# A minibinder on the strand surface of an acyl-CoA thioesterase

The target, an acyl-CoA thioesterase from a Bacteroidales bacterium: MDTSNYVFKHHYPVQVRMTDLDPVGHVNNGIQLSYYDLGRLNYLETLQNKKIDWNEIDMVIVHIACDFVDSIYFYDKIVVETKVLEIGNKSVKMLQRIVNSETNEIKSTCYSVMAGYDKDNNSSKQILEAFKQQVCLFEEGD

The starting design, a 77-residue minibinder: SPPVTENLLERDPNTPILYKQLDGFKSVKEFEARIQFYQDLYDEFKEEGEKQLVLVFARYISIVKQRKAEFIARYGQ

The two are predicted to dock like this:
Amino acid sequence: MDTSNYVFKHHYPVQVRMTDLDPVGHVNNGIQLSYYDLGRLNYLETLQNKKIDWNEIDMVIVHIACDFVDSIYFYDKIVVETKVLEIGNKSVKMLQRIVNSETNEIKSTCYSVMAGYDKDNNSSKQILEAFKQQVCLFEEGD
Amino acid sequence: SPPVTENLLERDPNTPILYKQLDGFKSVKEFEARIQFYQDLYDEFKEEGEKQLVLVFARYISIVKQRKAEFIARYGQ
Repeated sequence: MDTSNYVFKHHYPVQVRMTDLDPVGHVNNGIQLSYYDLGRLNYLETLQNKKIDWNEIDMVIVHIACDFVDSIYFYDKIVVETKVLEIGNKSVKMLQRIVNSETNEIKSTCYSVMAGYDKDNNSSKQILEAFKQQVCLFEEGD
Repeated sequence: SPPVTENLLERDPNTPILYKQLDGFKSVKEFEARIQFYQDLYDEFKEEGEKQLVLVFARYISIVKQRKAEFIARYGQ
């Protein structure tokens, strides 16, 4: 997945842990999904200027597609970069990547779809207009 | 649409996750709710012209429908 034509305004440093490594000394690909989770959480908290209320979750991940381009090693200084690409009526399409902040090498890329979710009715839900406005302000305005 | 890689279905880590979630379902109603949830997204992506996501979510719906049928055959509902 080529991400070079996108501007990423959100950067979240992640510390590689020894328990993240596979037997050959590379960060496990499955663990990289947890790094993307951290970046996405921080993006949402930055956007809304508040911590996530775990009792009031209104969006869930429904699809992820990742390309693991290059190995991540224990001493790599990595950042997760996150942006929203598009917002539909009930969906949010996001793009993320993991970059070595010292070399600027892209280690992996992640395309994801979040859906609006009504936990009380176990059903889809329209993305809030306030959320759409917050995304537009962050991605376009600075 | 966004630049997604070819063969989203073949590299889709969500398929094993979906199967594991479905193994935990305890009622036909849960399967039906999940089918409707994915159908809502499928319909949106179809209207948007998101061809790859349409294929992905058609597969998710098919998986849930198959597991619903297996659940009914095993437990009667």

The site spans target strands that carry V62, H63, K93, Y111 and A115, together with the turn from G88 to S91. The binder lays its second and third helices across this surface, while its N-terminal arm reaches toward target Y6 and Y111. All structures and outcomes here are computational predictions, untested by experiment. Each trial is compared with the parent, the best design up to that point.

## The helices and the target's turn

Trial 1 makes E44T in the binder's second helix. E44 rests against the target's turn, hydrogen bonding to the backbone of N89, K90 and S91 and to the S91 side chain. The calculation strongly disfavors the substitution. T44 touches target K90 and bonds to S124, but the bonds to the turn vanish, as does the salt bridge from binder D40 to K90. Threonine is probably too short to replace a carboxylate that gathers backbone NH groups.

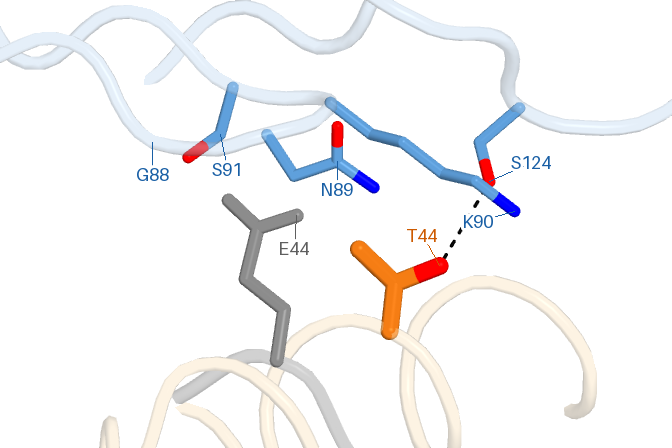
E44T beside target G88 to S91 and S124, with the old side chain gray, the new one orange and target residues blue. The close-ups each come from a single predicted structure, whose polar contacts are dashed; only those that persist from model to model count as bonds in the text.

Trial 2 combines T5H+R11N+F45S+Y60R. T5 and R11 only graze the target near D67, F45 lies against target S91 and K93, and Y60 hydrogen bonds to target H63. This set is disfavored. The binder shifts, H5, N11 and S45 make no steady contact, and R60 bonds to the backbone of target V62. Losing the F45 ring may matter, but the trial cannot separate the substitutions.

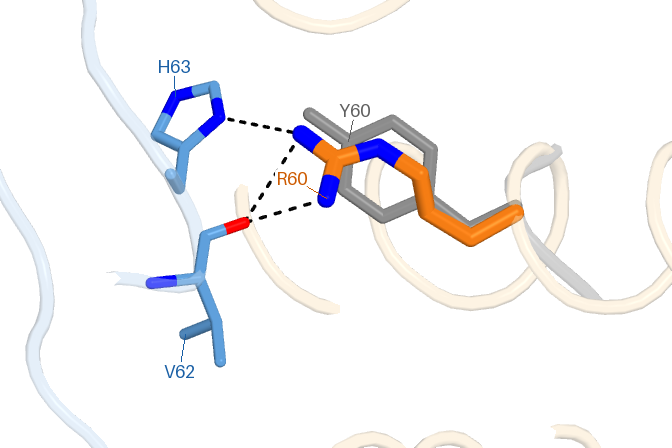
Y60R near target V62 and H63.

In trial 3, D12E+L41P changes an aspartate that skims target H63 and I64 and a leucine seated against target V62, K90 and A115. The pair is strongly disfavored by the calculation. Neither new residue holds a contact, and binder E44 loses part of its grip on the turn. Proline is the likelier cause, since it removes the leucine's packing and interrupts the helix's backbone hydrogen bonding.

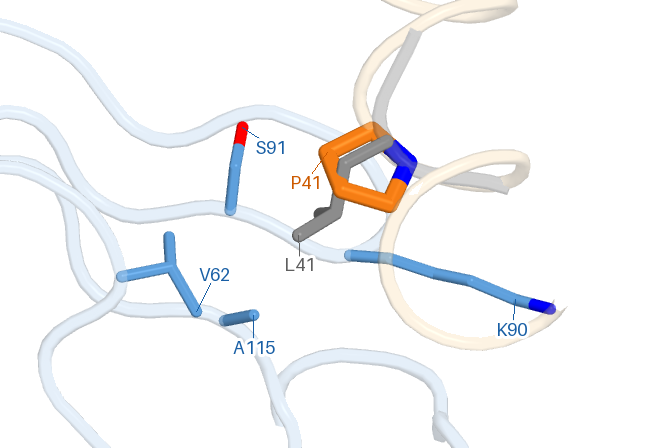
L41P with target V62, K90, S91 and A115.

## The charged rim and the arm

Trial 4 tests V4W+E50D. V4 touches target Y111, while E50 lies against target K93 and close to the like-charged E86. The calculation favors the pair, and it becomes the parent. In a shifted pose, W4 has no steady contact, and D50 forms a salt bridge with K93. The shorter acid plausibly meets the lysine while avoiding E86, although neither substitution is tested alone.

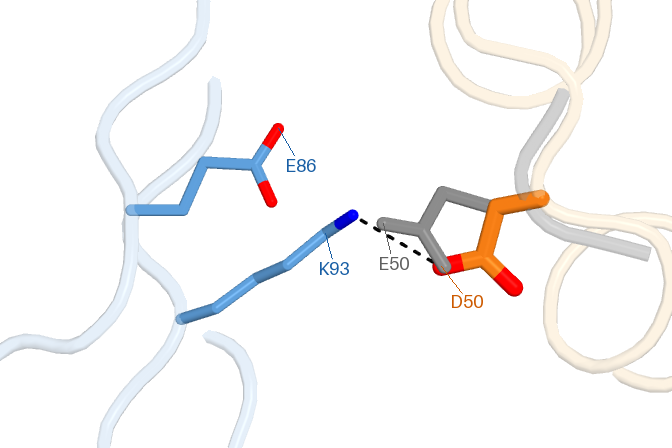
E50D with target E86 and K93.

Trial 5 introduces A33M+F45Y+E48Q+Y60R. A33 brushes target N122, F45 rests on S91 and K93, E48 forms a salt bridge with K93 near E86, and Y60 bonds to H63. The result is strongly disfavored. M33 touches target N122, while Y45, Q48 and R60 hydrogen bond to S91, K93 and H63, respectively. These bonds may be poor compensation for the lost salt bridge and for the packing that binder F57 loses against H63.

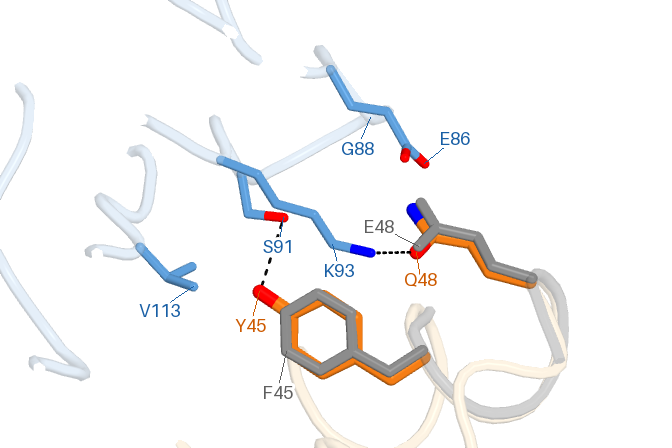
F45Y+E48Q among target E86, G88, S91, K93 and V113.

Trial 6 reverses a charge with E10K, at an arm position only fleetingly near target N29 and F68. The calculation is essentially indifferent, and the parent stays. K10 makes no steady contact, so this position probably lies too far out for its charge to matter.

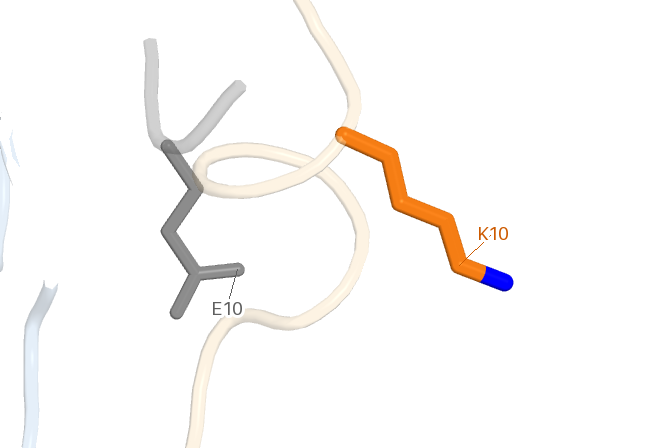
E10K, with the old binder laid onto the new pose and no target residue close enough to draw.

## The patch around A115 and the adjoining turn

Trial 7 pairs F37T+E48W. F37 spreads across target V62, A115, Y117, S123 and S124, and E48 pairs with target K93. The calculation strongly disfavors this combination. T37 reaches only S124, and W48 leans on target E86 without replacing the salt bridge. Both an uncovered hydrophobic patch and a lost charge pair could contribute.

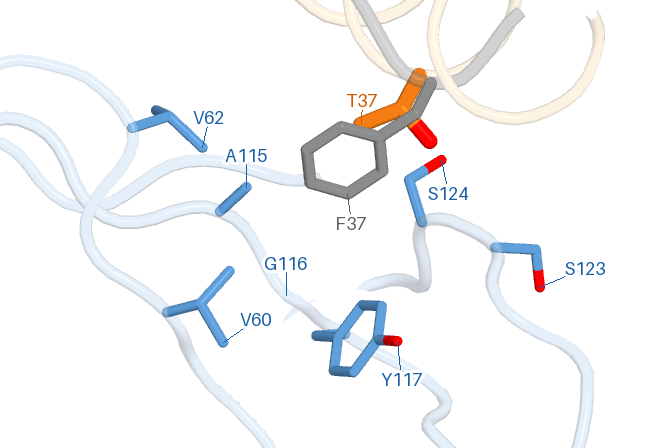
F37T against the target patch that includes V62, A115, Y117 and S124.

Trial 8, F37L+D50R, replaces the same ring along with the aspartate that pairs with target K93. It is disfavored. The pose moves, R50 forms a salt bridge with target E86 instead, and L37 touches only S124. Leucine, though hydrophobic, apparently cannot span the patch as phenylalanine does, but the charge reversal may share the cost.

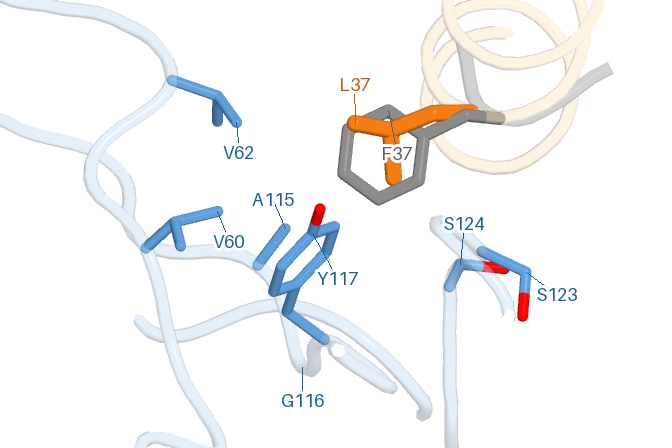
F37L with target V62, A115, Y117 and S124.

Trial 9 makes N7H+E10H+E44R+F57S. N7 and E10 have only glancing contacts, E44 holds the target's turn, and F57 covers target V62 and H63. This set is strongly disfavored by the calculation. The binder shifts, and H10 gains bonds to target C66 and D67, but H7 and S57 have no steady partner. R44 bonds only to target N89. Arginine cannot accept hydrogen bonds from backbone NH groups as glutamate does, a likely cost alongside the missing F57 ring.

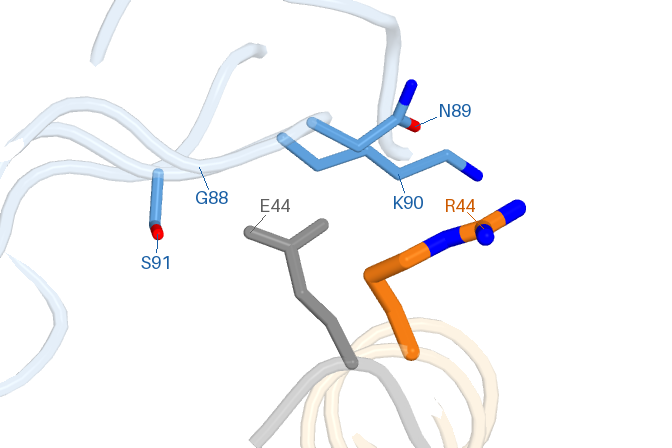
E44R at target G88, N89, K90 and S91.

Trial 10 repeats E44T on the present parent, where E44 still bonds to the backbone of target N89, K90 and S91. Again the calculation strongly disfavors it. T44 touches K90 and bonds to S124, the pose shifts, and binder F37 loses target A115 and S124. New contacts from binder W4 do not compensate. The same result in two backgrounds suggests that E44 helps position the whole helix.

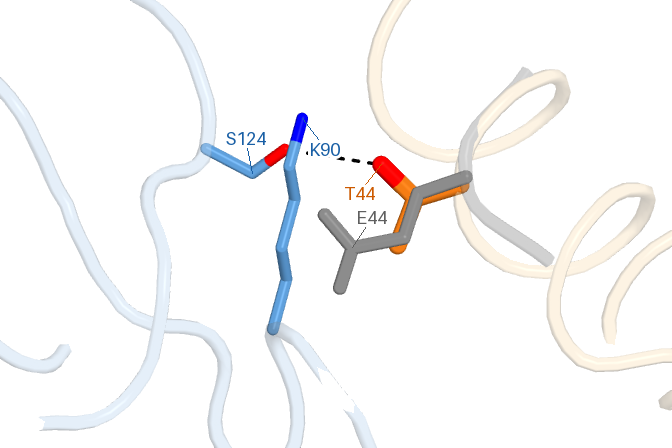
E44T near target K90 and S124, with the old binder laid onto the new pose.

## The strand around H63

Trial 11 isolates Y60R, replacing the tyrosine that hydrogen bonds to target H63. On its own, the substitution is disfavored. R60 keeps a bond to H63 and adds one to the target V62 backbone, yet binder F57 loses H63 and binder L41 loses K90. The flexible, charged side chain seems to unsettle packing that tyrosine supports. This may also explain part of the outcomes in trials 2 and 5.

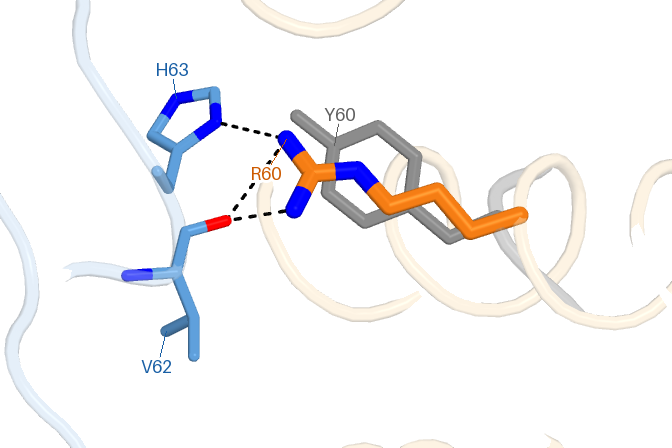
Y60R alongside target V62 and H63.

Trial 12 shortens a side chain with N14S. N14 touches target H63 and I64, bonding to H63 and to the I64 backbone. The calculation shows no clear preference, so the parent is retained. S14 keeps the backbone bond and the contact with H63, while binder W4 gains contacts with target M1, Y6 and L85. The asparagine's bond to H63 appears dispensable.

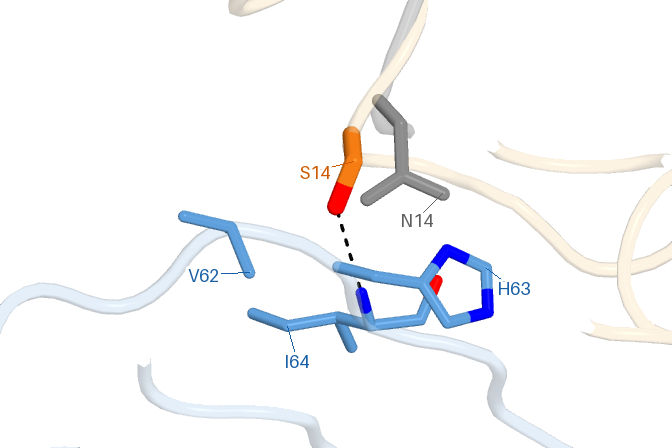
N14S with target V62, H63 and I64.

Trial 13 makes P13K, where the proline only brushes target L33 and I64. Favored by the calculation, this variant becomes the parent. K13 lies against target L33, I64, C66 and F68 and forms a backbone-to-backbone hydrogen bond with I64, while binder N14 gives up its own bond there. Binder W4 also gains contacts with target M1 and Y6. Unlike proline, lysine has a backbone NH to offer the strand, and its long aliphatic stem can cover nonpolar neighbors. These features probably matter more than its charge.

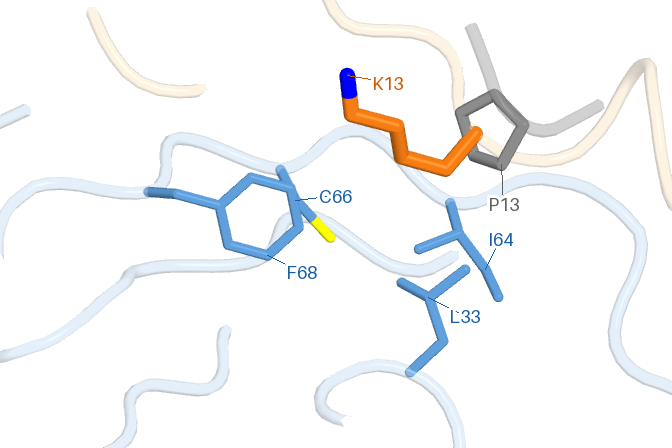
P13K among target L33, I64, C66 and F68.

## The N-terminal arm

Trial 14 combines P2Y+W4V+T5G+N14F. In the parent, P2 has no steady contact, W4 touches target M1, Y6, L85, L95 and Y111, T5 rests on Y111, and N14 touches H63 and bonds to the V62 backbone. The calculation favors the set, which is carried forward. Y2 lies against target M1 and D67, bonds to D67 and pairs its backbone with target D2. V4 keeps most of the tryptophan's neighbors, G5 scarcely meets Y111, and F14 covers target I61, V62 and H63. A fastened arm tip and broader strand coverage are plausible reasons, though no single substitution can be credited.

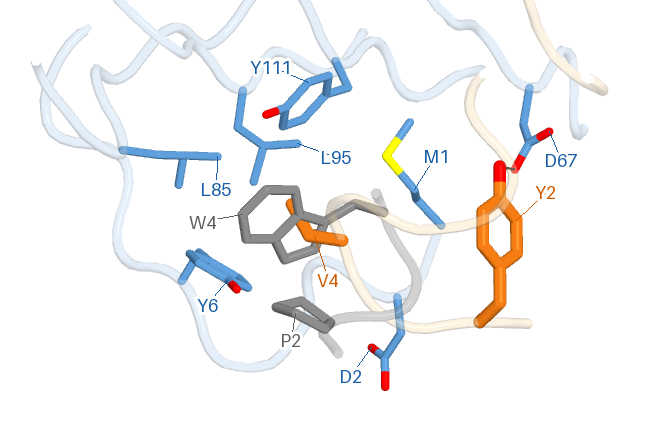
W4V+P2Y with target M1, D2, Y6, D67, L85, L95 and Y111.

Trial 15 tests D12K, replacing an aspartate that rests against target H63. The substitution is strongly disfavored. K12 touches target L33 and F68 and pairs with the C66 backbone, but the pose shifts, and binder S1 and Y2 lose their bonds to target D2. In the parent, L33 and F68 are partners of binder K13, so the arm may have slipped out of register and loosened its tip.

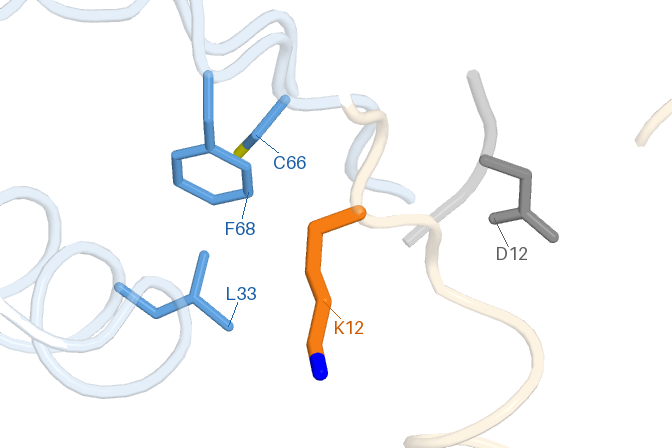
D12K with target L33, C66 and F68, the old binder laid onto the new pose.

Trial 16 makes S1D+P3S+E48P+F57V. S1 bonds to the target D2 backbone, P3 grazes M1, E48 pairs with K93, and F57 covers V62 and H63. The calculation disfavors the set. Binder D1 sits beside the like-charged target D2, while S3, P48 and V57 have no steady contact, and Y2 loses its backbone pairing. Repulsion, a missing salt bridge and reduced packing may each play a part.

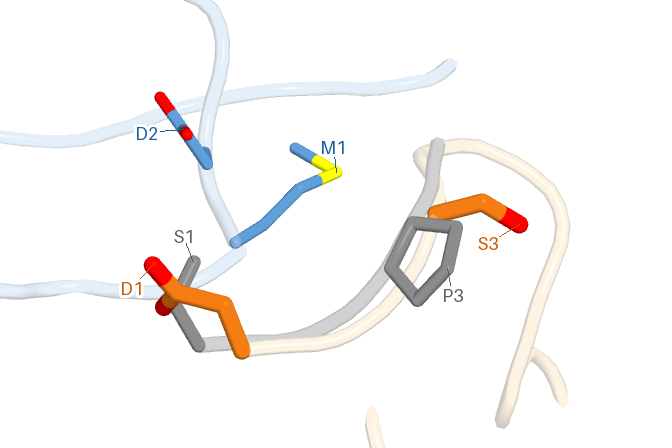
S1D+P3S beside target M1 and D2.

## What the target asks of a binder

The best design comes from trial 14. It differs from the start by P2Y+T5G+P13K+N14F+E50D and is strongly favored over it, with a confidently predicted interface.

Its sequence: SYPVGENLLERDKFTPILYKQLDGFKSVKEFEARIQFYQDLYDEFKEEGDKQLVLVFARYISIVKQRKAEFIARYGQ

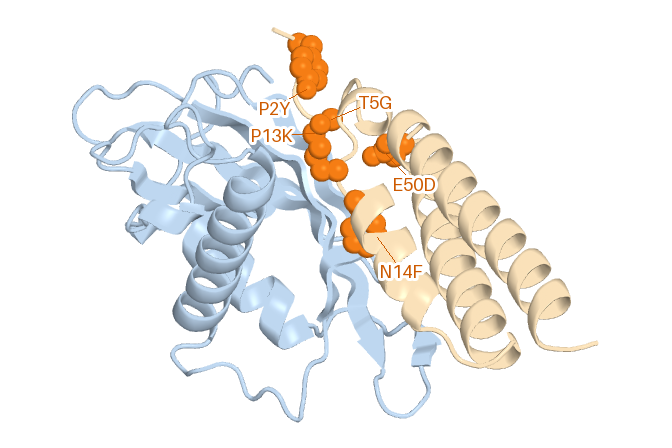
The final complex, with the target pale blue, the binder pale orange and side chains that differ from the start shown as orange spheres.

The predictions favor a glutamate at binder position 44, long enough to accept hydrogen bonds from the target's turn, and tyrosine over arginine at 60, beside target H63. They also favor a residue at 13 that can pair its backbone with target I64 and reach L33 and F68, as lysine does.

Evidence from combined substitutions supports broad nonpolar coverage of the target's strands by binder F37, L41, F45, F57 and F14, acids at 48 and 50 facing target K93, and an arm secured by Y2 and a hydrophobic residue at 4. Position 10 tolerates a charge reversal.

The modelled results argue against shortening E44 or reversing its charge, shrinking the aromatic residues on the helices, putting proline in the second helix, and placing lysine at 12. Throughout, a new contact is of little predicted value when it displaces those already holding the binder in place.